# Shaping a minibinder against the ribonuclease P protein component

An isoleucine on a beta strand stands out in the ribonuclease P protein component from Microbacteriaceae, a hydrocarbon side chain on a surface rich in arginine and lysine. Here a 64-residue minibinder is varied against this target. None of the designs has been made or assayed; every structure and outcome is computed.

Target sequence: MLARRNRLTTGEEYRSTVRRGRRFVGPHTVTYIRASDSSDARFGFIVAKNVGGAVVRNRVRRRLKAASYDLLPAVSGGLDVVVRALPGASSQPYGVLFDELSTSLRKGSVLA

Starting binder: MEEDVREWVRDMARIEKDFREIKRKYGDDEEGIKAVLRRNAEKYLIAFGSIEDVVEVFFKVVSE

Predicted starting complex, target first:
Amino acid sequence: MLARRNRLTTGEEYRSTVRRGRRFVGPHTVTYIRASDSSDARFGFIVAKNVGGAVVRNRVRRRLKAASYDLLPAVSGGLDVVVRALPGASSQPYGVLFDELSTSLRKGSVLA
Amino acid sequence: MEEDVREWVRDMARIEKDFREIKRKYGDDEEGIKAVLRRNAEKYLIAFGSIEDVVEVFFKVVSE
Repeated sequence: MLARRNRLTTGEEYRSTVRRGRRFVGPHTVTYIRASDSSDARFGFIVAKNVGGAVVRNRVRRRLKAASYDLLPAVSGGLDVVVRALPGASSQPYGVLFDELSTSLRKGSVLA
Repeated sequence: MEEDVREWVRDMARIEKDFREIKRKYGDDEEGIKAVLRRNAEKYLIAFGSIEDVVEVFFKVVSE
């Protein structure tokens, strides 16, 4: 699980990242990356109602959190990242979601 | 901004508004606050996924 210092928590943090961040579109996710004042990389997740019902959304959210946790050692500090699930994310295996997030972070030049 | 992002941001704002209302009502009664959040967890778990996250976000939102 992501540590508290690695999590975005407020609506304003999410909104600022989506609005001001660079946008990287994958087949099942969109990743927004913005430089921040924090020394840590912080992750937030948008899994909206268009992804599915509550159980489905919670599972997708957990998988994206796990992927972010697994990538965290290679991610630069000092940034805010929002990962948005698209419809269809729920029917993908974990490895596909992991690879998409990894690709987006590499395109953002934030993956060591 | 896409409509699903806009909808989610609206849901977050609604939840944060609820949190501030709870803080106004209960003040520094942290145990009372936690009890109210647990009793009403279903409406917040949609956004956060766990009661631990709900409690954490509550105190972050109201202290800032």

Each candidate is compared with its parent, the best design up to that point. Substitutions always refer to the binder.

## E16K, A47E and V61I

The first candidate alters Glu16 in helix 1, Ala47 in a loop and Val61 in helix 3. Their original contacts are unknown, because the starting design cannot be placed reliably on the target.

The substitutions are predicted to reduce binding, and the parent stays. The candidate has no dependable placement either, so contacts offer no explanation.

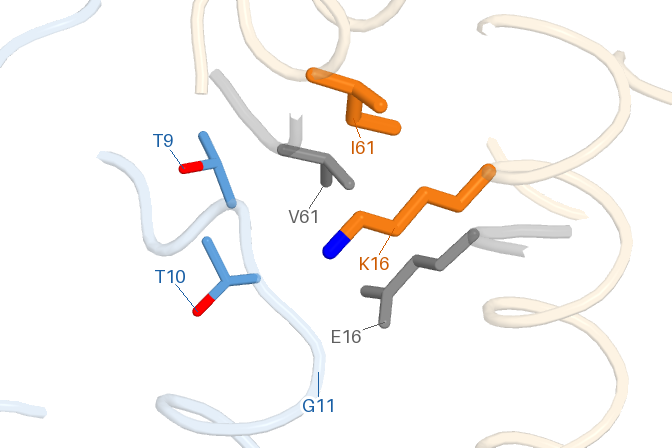
E16K and V61I with target Thr9, Thr10 and Gly11; in all close-ups the old side chain is gray, the new one orange and the target's residues blue. Only one of the repeated predictions is pictured each time, with dashes for its possible hydrogen bonds; only those that persist from model to model count as bonds in the text.

## W8Y

Binder Trp8, in helix 1, likewise has no assignable contacts. Tyrosine keeps an aromatic ring here but is smaller and ends in a hydroxyl.

This variant is predicted to bind better and becomes the parent. A defined pose emerges, with Tyr8 packing against target Ile46 and Ala48 and hydrogen bonding to the backbone of Phe45. The ring probably suits this nonpolar patch, while the hydroxyl can reach a polar group at its edge.

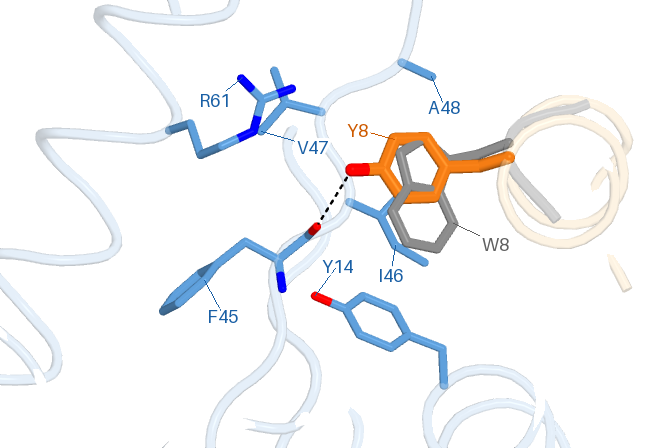
W8Y with target Tyr14, Phe45, Ile46, Val47, Ala48 and Arg61.

## E16Q and E56D

In the new parent, binder Glu16 rests against target Thr10 and hydrogen bonds to the Gly11 backbone. Binder Glu56, in helix 3, forms a salt bridge with target Arg7.

With E16Q and E56D applied, the modelled association weakens, and neither is kept. The pose is no longer reliable. Neutralizing one acid or shortening the other could each loosen the hold on a basic target, and this candidate cannot separate the two.

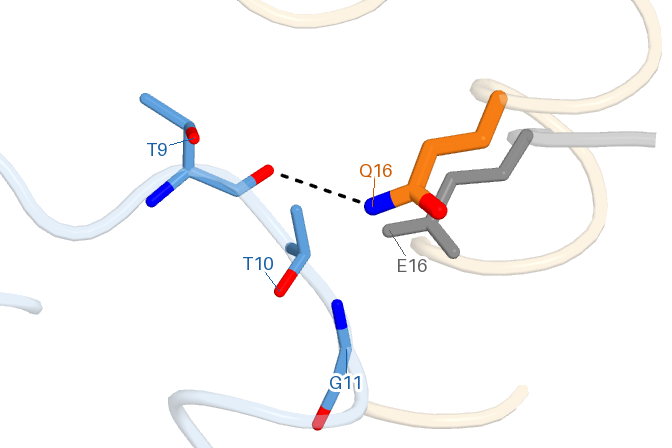
E16Q with target Thr9, Thr10 and Gly11.

## E2A and E7I

Two other acids are replaced by nonpolar residues. Binder Glu2, near the N-terminus, pairs with target Arg23 and lies against Arg84, while Glu7 in helix 1 pairs with target Lys49.

The candidate's predicted binding is on par with that of the parent, which is retained. Ala2 only grazes Arg84, and Ile7 finds no lasting partner. These salt bridges seem dispensable, perhaps because water competes well for exposed charges.

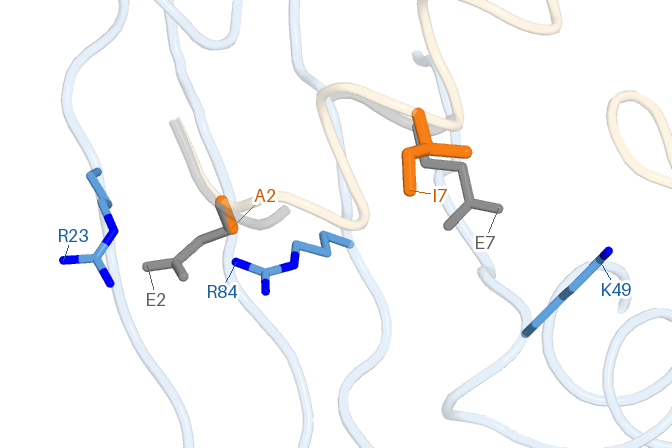
E2A and E7I with target Arg23, Lys49 and Arg84.

## F48W and E64L

Binder Phe48, in the loop before helix 3, brushes target Thr9, Arg61 and Lys65. The C-terminal Glu64 sits near a like charge, target Glu13.

Together, F48W and E64L probably enhance recognition in the model, and both are carried forward. Trp48 hydrogen bonds to the Thr9 backbone, which phenylalanine's side chain cannot do, and Leu64 lightly touches Thr10 without the repulsion. Either could contribute. Other contacts shift too: binder Tyr8 trades its bond to target Phe45 for one to Arg61, and binder Glu2 gains a salt bridge with Arg84.

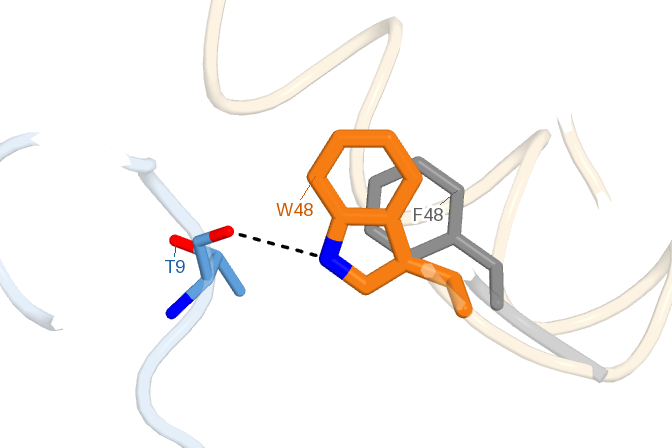
F48W with target Thr9.

## E2P and K60R

Binder Glu2 now pairs with target Arg23 and Arg84. Binder Lys60, in helix 3, packs against and hydrogen bonds to target Thr9, close to the positive charge of Arg42.

The computed effect of E2P and K60R is improved binding, making this the parent. Pro2 still lies against Arg84, without the salt bridges, and Arg60 stays on Thr9 while bonding to the backbone of target Arg4. Binder Met1 and Val5 gain packing on target Arg15 and Ile46, and Tyr8 recovers its Phe45 bond, though Trp48 loses its bond to Thr9. Arginine's reach and proline's rigidity are both plausible causes.

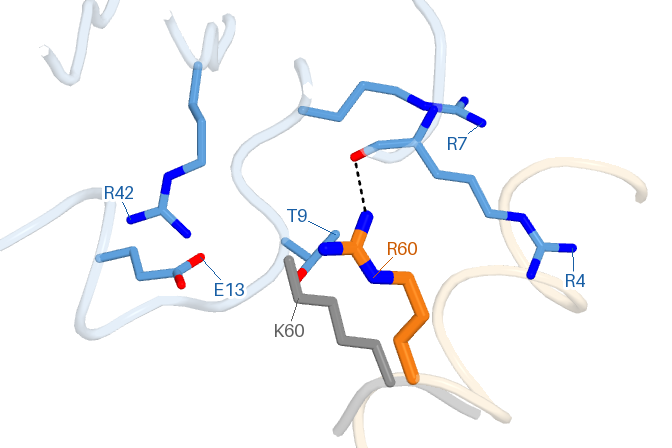
K60R with target Arg4, Arg7, Thr9, Glu13 and Arg42.

## A13L, G49D and E56D

Binder Ala13, in helix 1, has no persistent contact. Gly49, in the loop, makes a backbone hydrogen bond to target Asn58, and Glu56 pairs with target Arg4 and Arg7.

The triple variant is expected to bind better, and all three substitutions are kept. Leu13 covers target Gly11, Asp49 forms salt bridges with Arg61 and Lys65, and Asp56 preserves the glutamate's partners. An acid facing the basic helix is an attractive explanation, though it is not isolated. The tolerance of E56D here suggests that E16Q caused the earlier loss of pose.

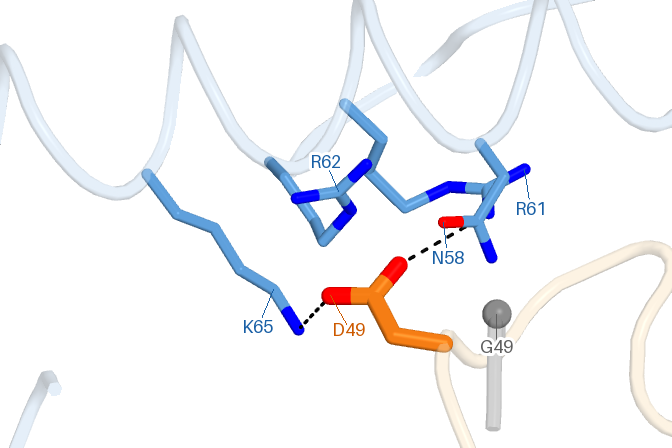
G49D with target Asn58, Arg61, Arg62 and Lys65.

## E16D

Binder Glu16 still contacts target Thr10 and the Gly11 backbone. Aspartate retains its charge on a side chain one carbon shorter.

With this change, predicted binding weakens, so Glu16 stays. Asp16 makes the same contacts, but binder Met1, Val5 and Val9 lose their packing on target Arg15, Ile46 and Gly11, while Leu13 gains contact with Glu12. The shorter acid may hold its bond only by displacing helix 1.

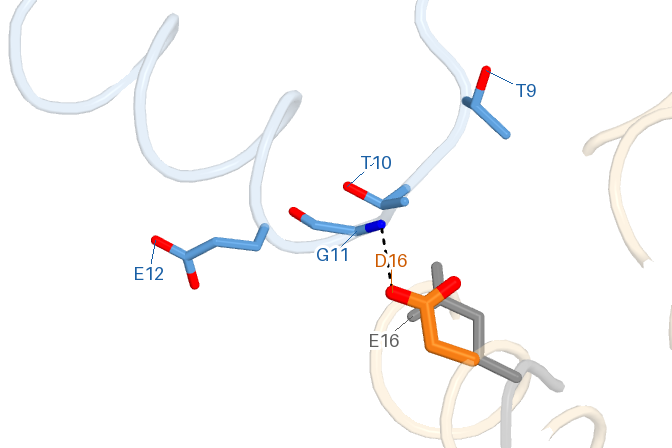
E16D with target Thr9, Thr10, Gly11 and Glu12.

## A47G and L64E

Both residues replaced here make only marginal contact, binder Ala47 with target Arg61 and Leu64 with target Thr10.

The modelled association is disfavored relative to the parent, and the pair is dropped. Gly47 makes a backbone hydrogen bond to Arg61, but binder Ile46 loses its own, and Glu64 has no stable partner. Binder Trp48 also leaves target Thr9, and Asp53 loses its salt bridge to Lys65. A more flexible loop could be responsible, as could the restored acid.

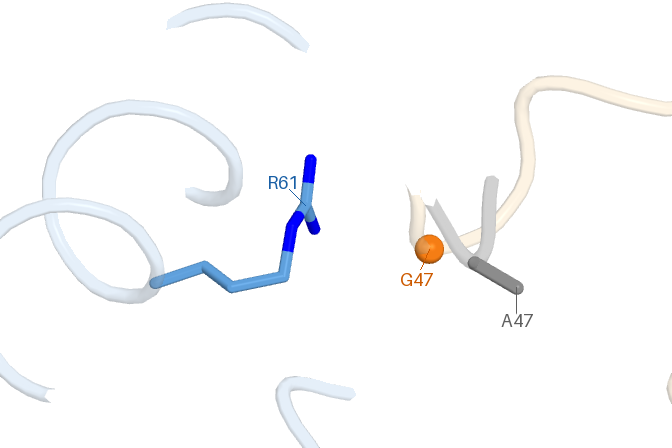
A47G with target Arg61.

## V5E

Binder Val5, in helix 1, nestles among target Val18, Ile46 and Arg84. Glutamate puts a charge in this position.

In the model, V5E severely impairs recognition and is discarded. Glu5 hydrogen bonds to target Tyr32 and forms a salt bridge with Arg84, but gives up Val18 and Ile46, and binder Met1, Val9 and Trp48 lose packing as well. The new polar contacts apparently cannot repay the loss of a hydrophobic fit, even on a positively charged target.

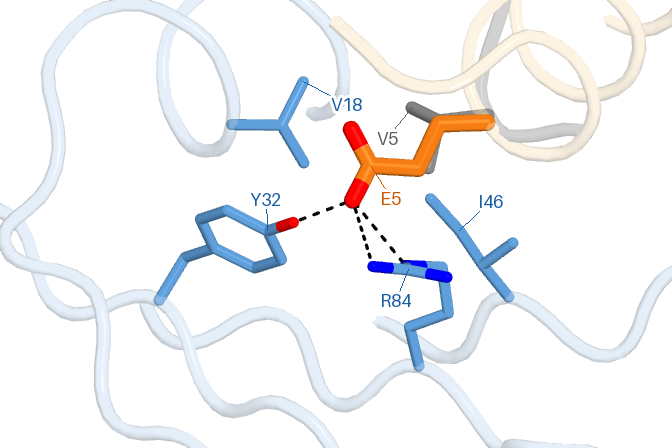
V5E with target Val18, Tyr32, Ile46 and Arg84.

## A47E, D53E and S63A

Binder Ala47 skims target Arg61. In helix 3, Asp53 bridges target Arg7 and Lys65, while Ser63 has no regular partner.

These substitutions reduce predicted binding, leaving the parent in place. Glu47 bonds to Arg61 through its backbone but forms no salt bridge, Glu53 keeps both partners, and Ala63 remains unengaged. Binder Trp48 and Val57 both lose their packing on target Thr9, which may account for the decline.

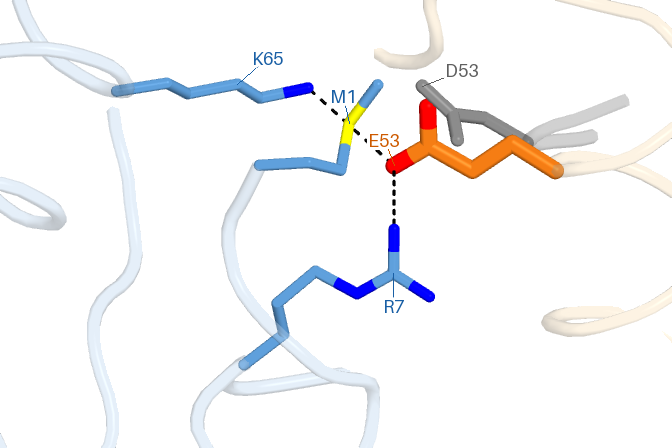
D53E with target Met1, Arg7 and Lys65.

## D4Q, Y8M and A47Y

Binder Asp4, in helix 1, pairs with target Arg84. Tyr8 lies across target Ile46, Val47 and Ala48 and bonds to the Phe45 backbone, and Ala47 has only its glancing contact with Arg61.

This variant is predicted to bind far worse and is set aside. Gln4 rests on target Ala48 and Asn50 without a salt bridge, Met8 touches Tyr14 and Ile46 without the hydrogen bond, and Tyr47 makes no sustained contact. Given the effect of W8Y, losing the tyrosine is a likely cause, although the other substitutions may share the cost.

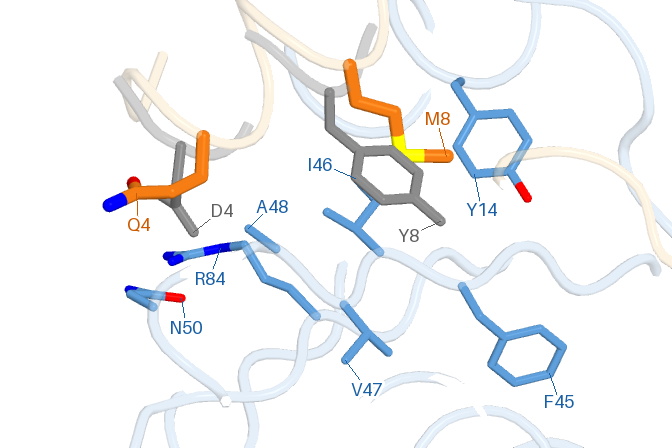
Y8M and D4Q with target Tyr14, Phe45, Ile46, Val47, Ala48, Asn50 and Arg84.

## D4E, V5A and L45I

This candidate lengthens binder Asp4, the partner of target Arg84, and trims Val5, which sits against Val18, Ile46 and Arg84. It also alters loop residue Leu45, in faint contact with target Arg61.

The computed association weakens, and none of the three is adopted. Glu4 moves to target Ala48 and Asn50, losing the salt bridge, Ala5 scarcely reaches the valine's partners, and Ile45 remains peripheral. Both substitutions in helix 1 suggest that side-chain length matters here.

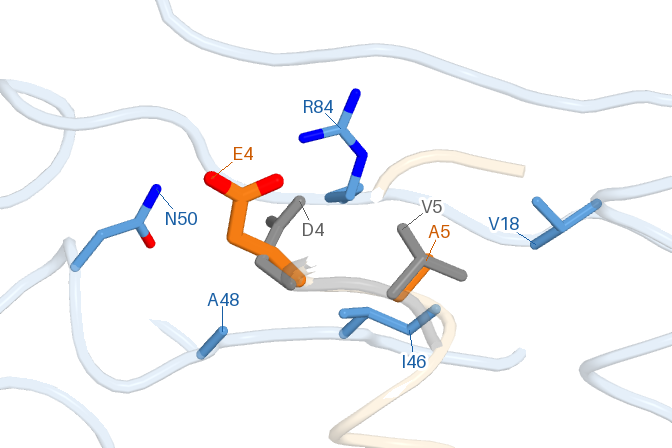
D4E and V5A with target Val18, Ile46, Ala48, Asn50 and Arg84.

## P2A, Y8F and E16L

Binder Pro2 lies against target Arg84. Tyr8 and Glu16 hydrogen bond to the target backbone at Phe45 and Gly11, respectively.

Predicted binding is strongly disfavored relative to the parent, which is kept. No trustworthy pose remains. Neither the phenylalanine nor the leucine side chain can hydrogen bond, so helix 1 plausibly loses its polar anchors, but the substitutions cannot be weighed separately.

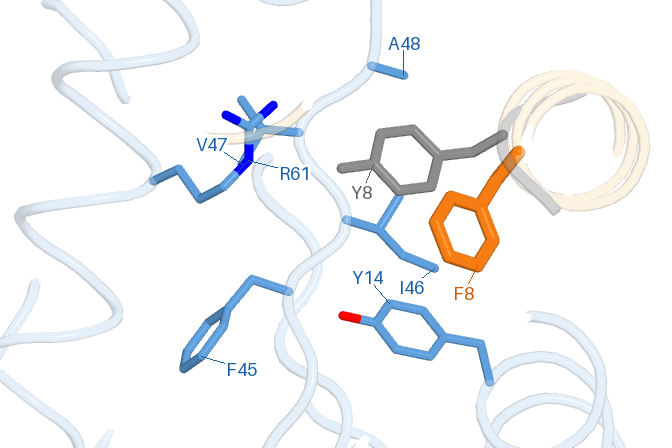
Y8F, laid onto the parent's pose, with target Tyr14, Phe45, Ile46, Val47, Ala48 and Arg61.

## P2E, W48F and D49E

In the parent, binder Pro2 contacts target Arg84, Trp48 packs against Thr9, and Asp49 pairs with Arg61 and Lys65.

The model suggests that this combination impairs recognition, and it is not carried forward. Glu2 touches Arg84 without forming a salt bridge, Phe48 only brushes Asn58 and Arg61, and Glu49 pairs with Arg62 and Lys65. Binder Tyr8 loses its bond to target Phe45, so the disturbance appears to extend beyond the loop.

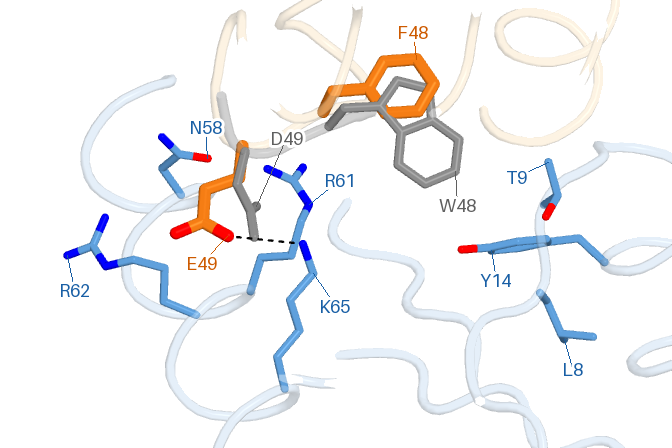
D49E and W48F with target Leu8, Thr9, Tyr14, Asn58, Arg61, Arg62 and Lys65.

## W48F

Here the only change is to binder Trp48, which packs against target Thr9.

The substitution is predicted to reduce binding, so tryptophan stays. Phe48 again makes only light contact with target Asn58 and Arg61, and binder Val57 loses its packing on Thr9. The larger ring probably helps seat the loop and helix 3, supporting a role for F48W in the earlier gain.

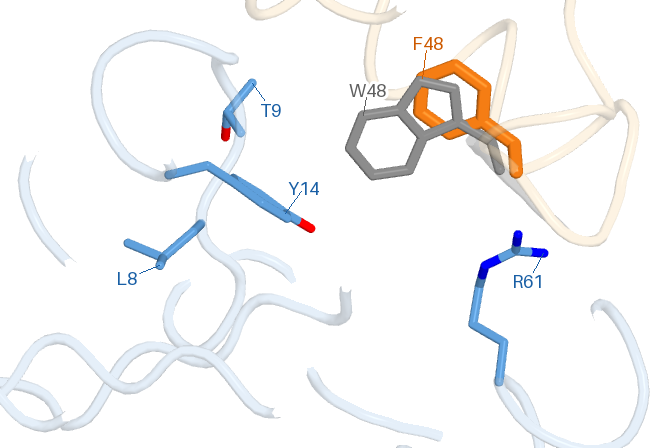
W48F with target Leu8, Thr9, Tyr14 and Arg61.

## L45P, A47E and D53E

Binder Leu45 and Ala47 each just reach target Arg61, and Asp53 pairs with target Arg7 and Lys65.

This variant is expected to bind better and becomes the parent. Pro45 grazes target Lys49. Glu47 packs against Ala54 and Asn58, forms a salt bridge with Arg57 and bonds to Arg61 through its backbone. Glu53 pairs with Arg61 and Lys65, and binder Asp49 adds Arg62, although Trp48 leaves Thr9. The same two glutamates fared worse alongside S63A, so proline may shape the loop to present them, but no candidate tests L45P alone.

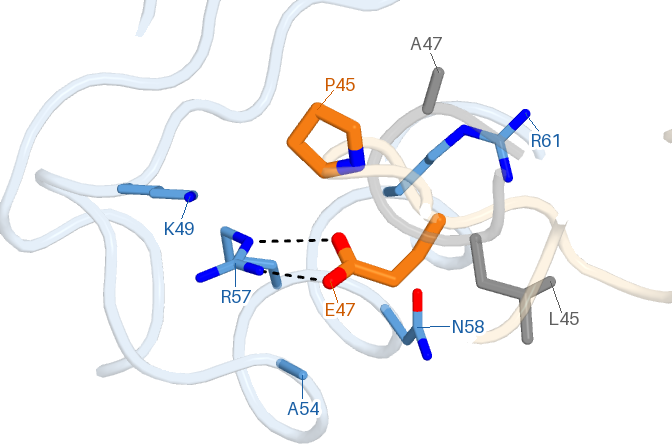
A47E and L45P with target Lys49, Ala54, Arg57, Asn58 and Arg61.

## The resulting design

The last candidate is the best overall, with a confidently modelled interface and far better predicted binding than the start. It carries E2P, W8Y, A13L, L45P, A47E, F48W, G49D, D53E, E56D, K60R and E64L.

Final binder: MPEDVREYVRDMLRIEKDFREIKRKYGDDEEGIKAVLRRNAEKYPIEWDSIEEVVDVFFRVVSL

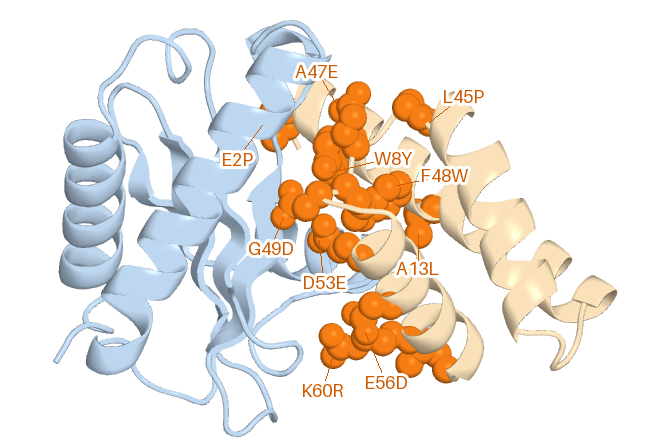
The final complex, with the target pale blue, the binder pale orange and side chains that differ from the start as orange spheres.

## What the target asks of a binder

On helix 1, the predictions favor a compact hydrophobic residue at position 5, against target Val18 and Ile46, and tyrosine at position 8, over Ile46, Val47 and Ala48. The tyrosine's bond to Phe45 comes and goes and is absent from the final model, whereas its packing persists. Binder Val9, Met12 and Leu13 cover the region around target Gly11. Acids of the appropriate length flank these contacts: aspartate at position 4 for Arg84, and glutamate at position 16 for the Gly11 backbone.

In the loop and helix 3, the predictions favor acids at positions 47, 49 and 53, facing target Arg57, Arg61, Arg62 and Lys65, and at position 56, facing Arg4 and Arg7. Binder Val57 and Arg60 hold target Thr9. These preferences rest mostly on combined substitutions, as does that for proline at position 45. Tryptophan outperforms phenylalanine at position 48 in a direct comparison, although it has no steady target contact in the final model.

The predictions argue against a charge at position 5, a shorter acid at position 16 and, less directly, any replacement of Tyr8 or loss of charge at position 16. Additional salt bridges are not reliably rewarded, and on this basic target an acid appears to help only where it leaves the packing of helix 1 intact.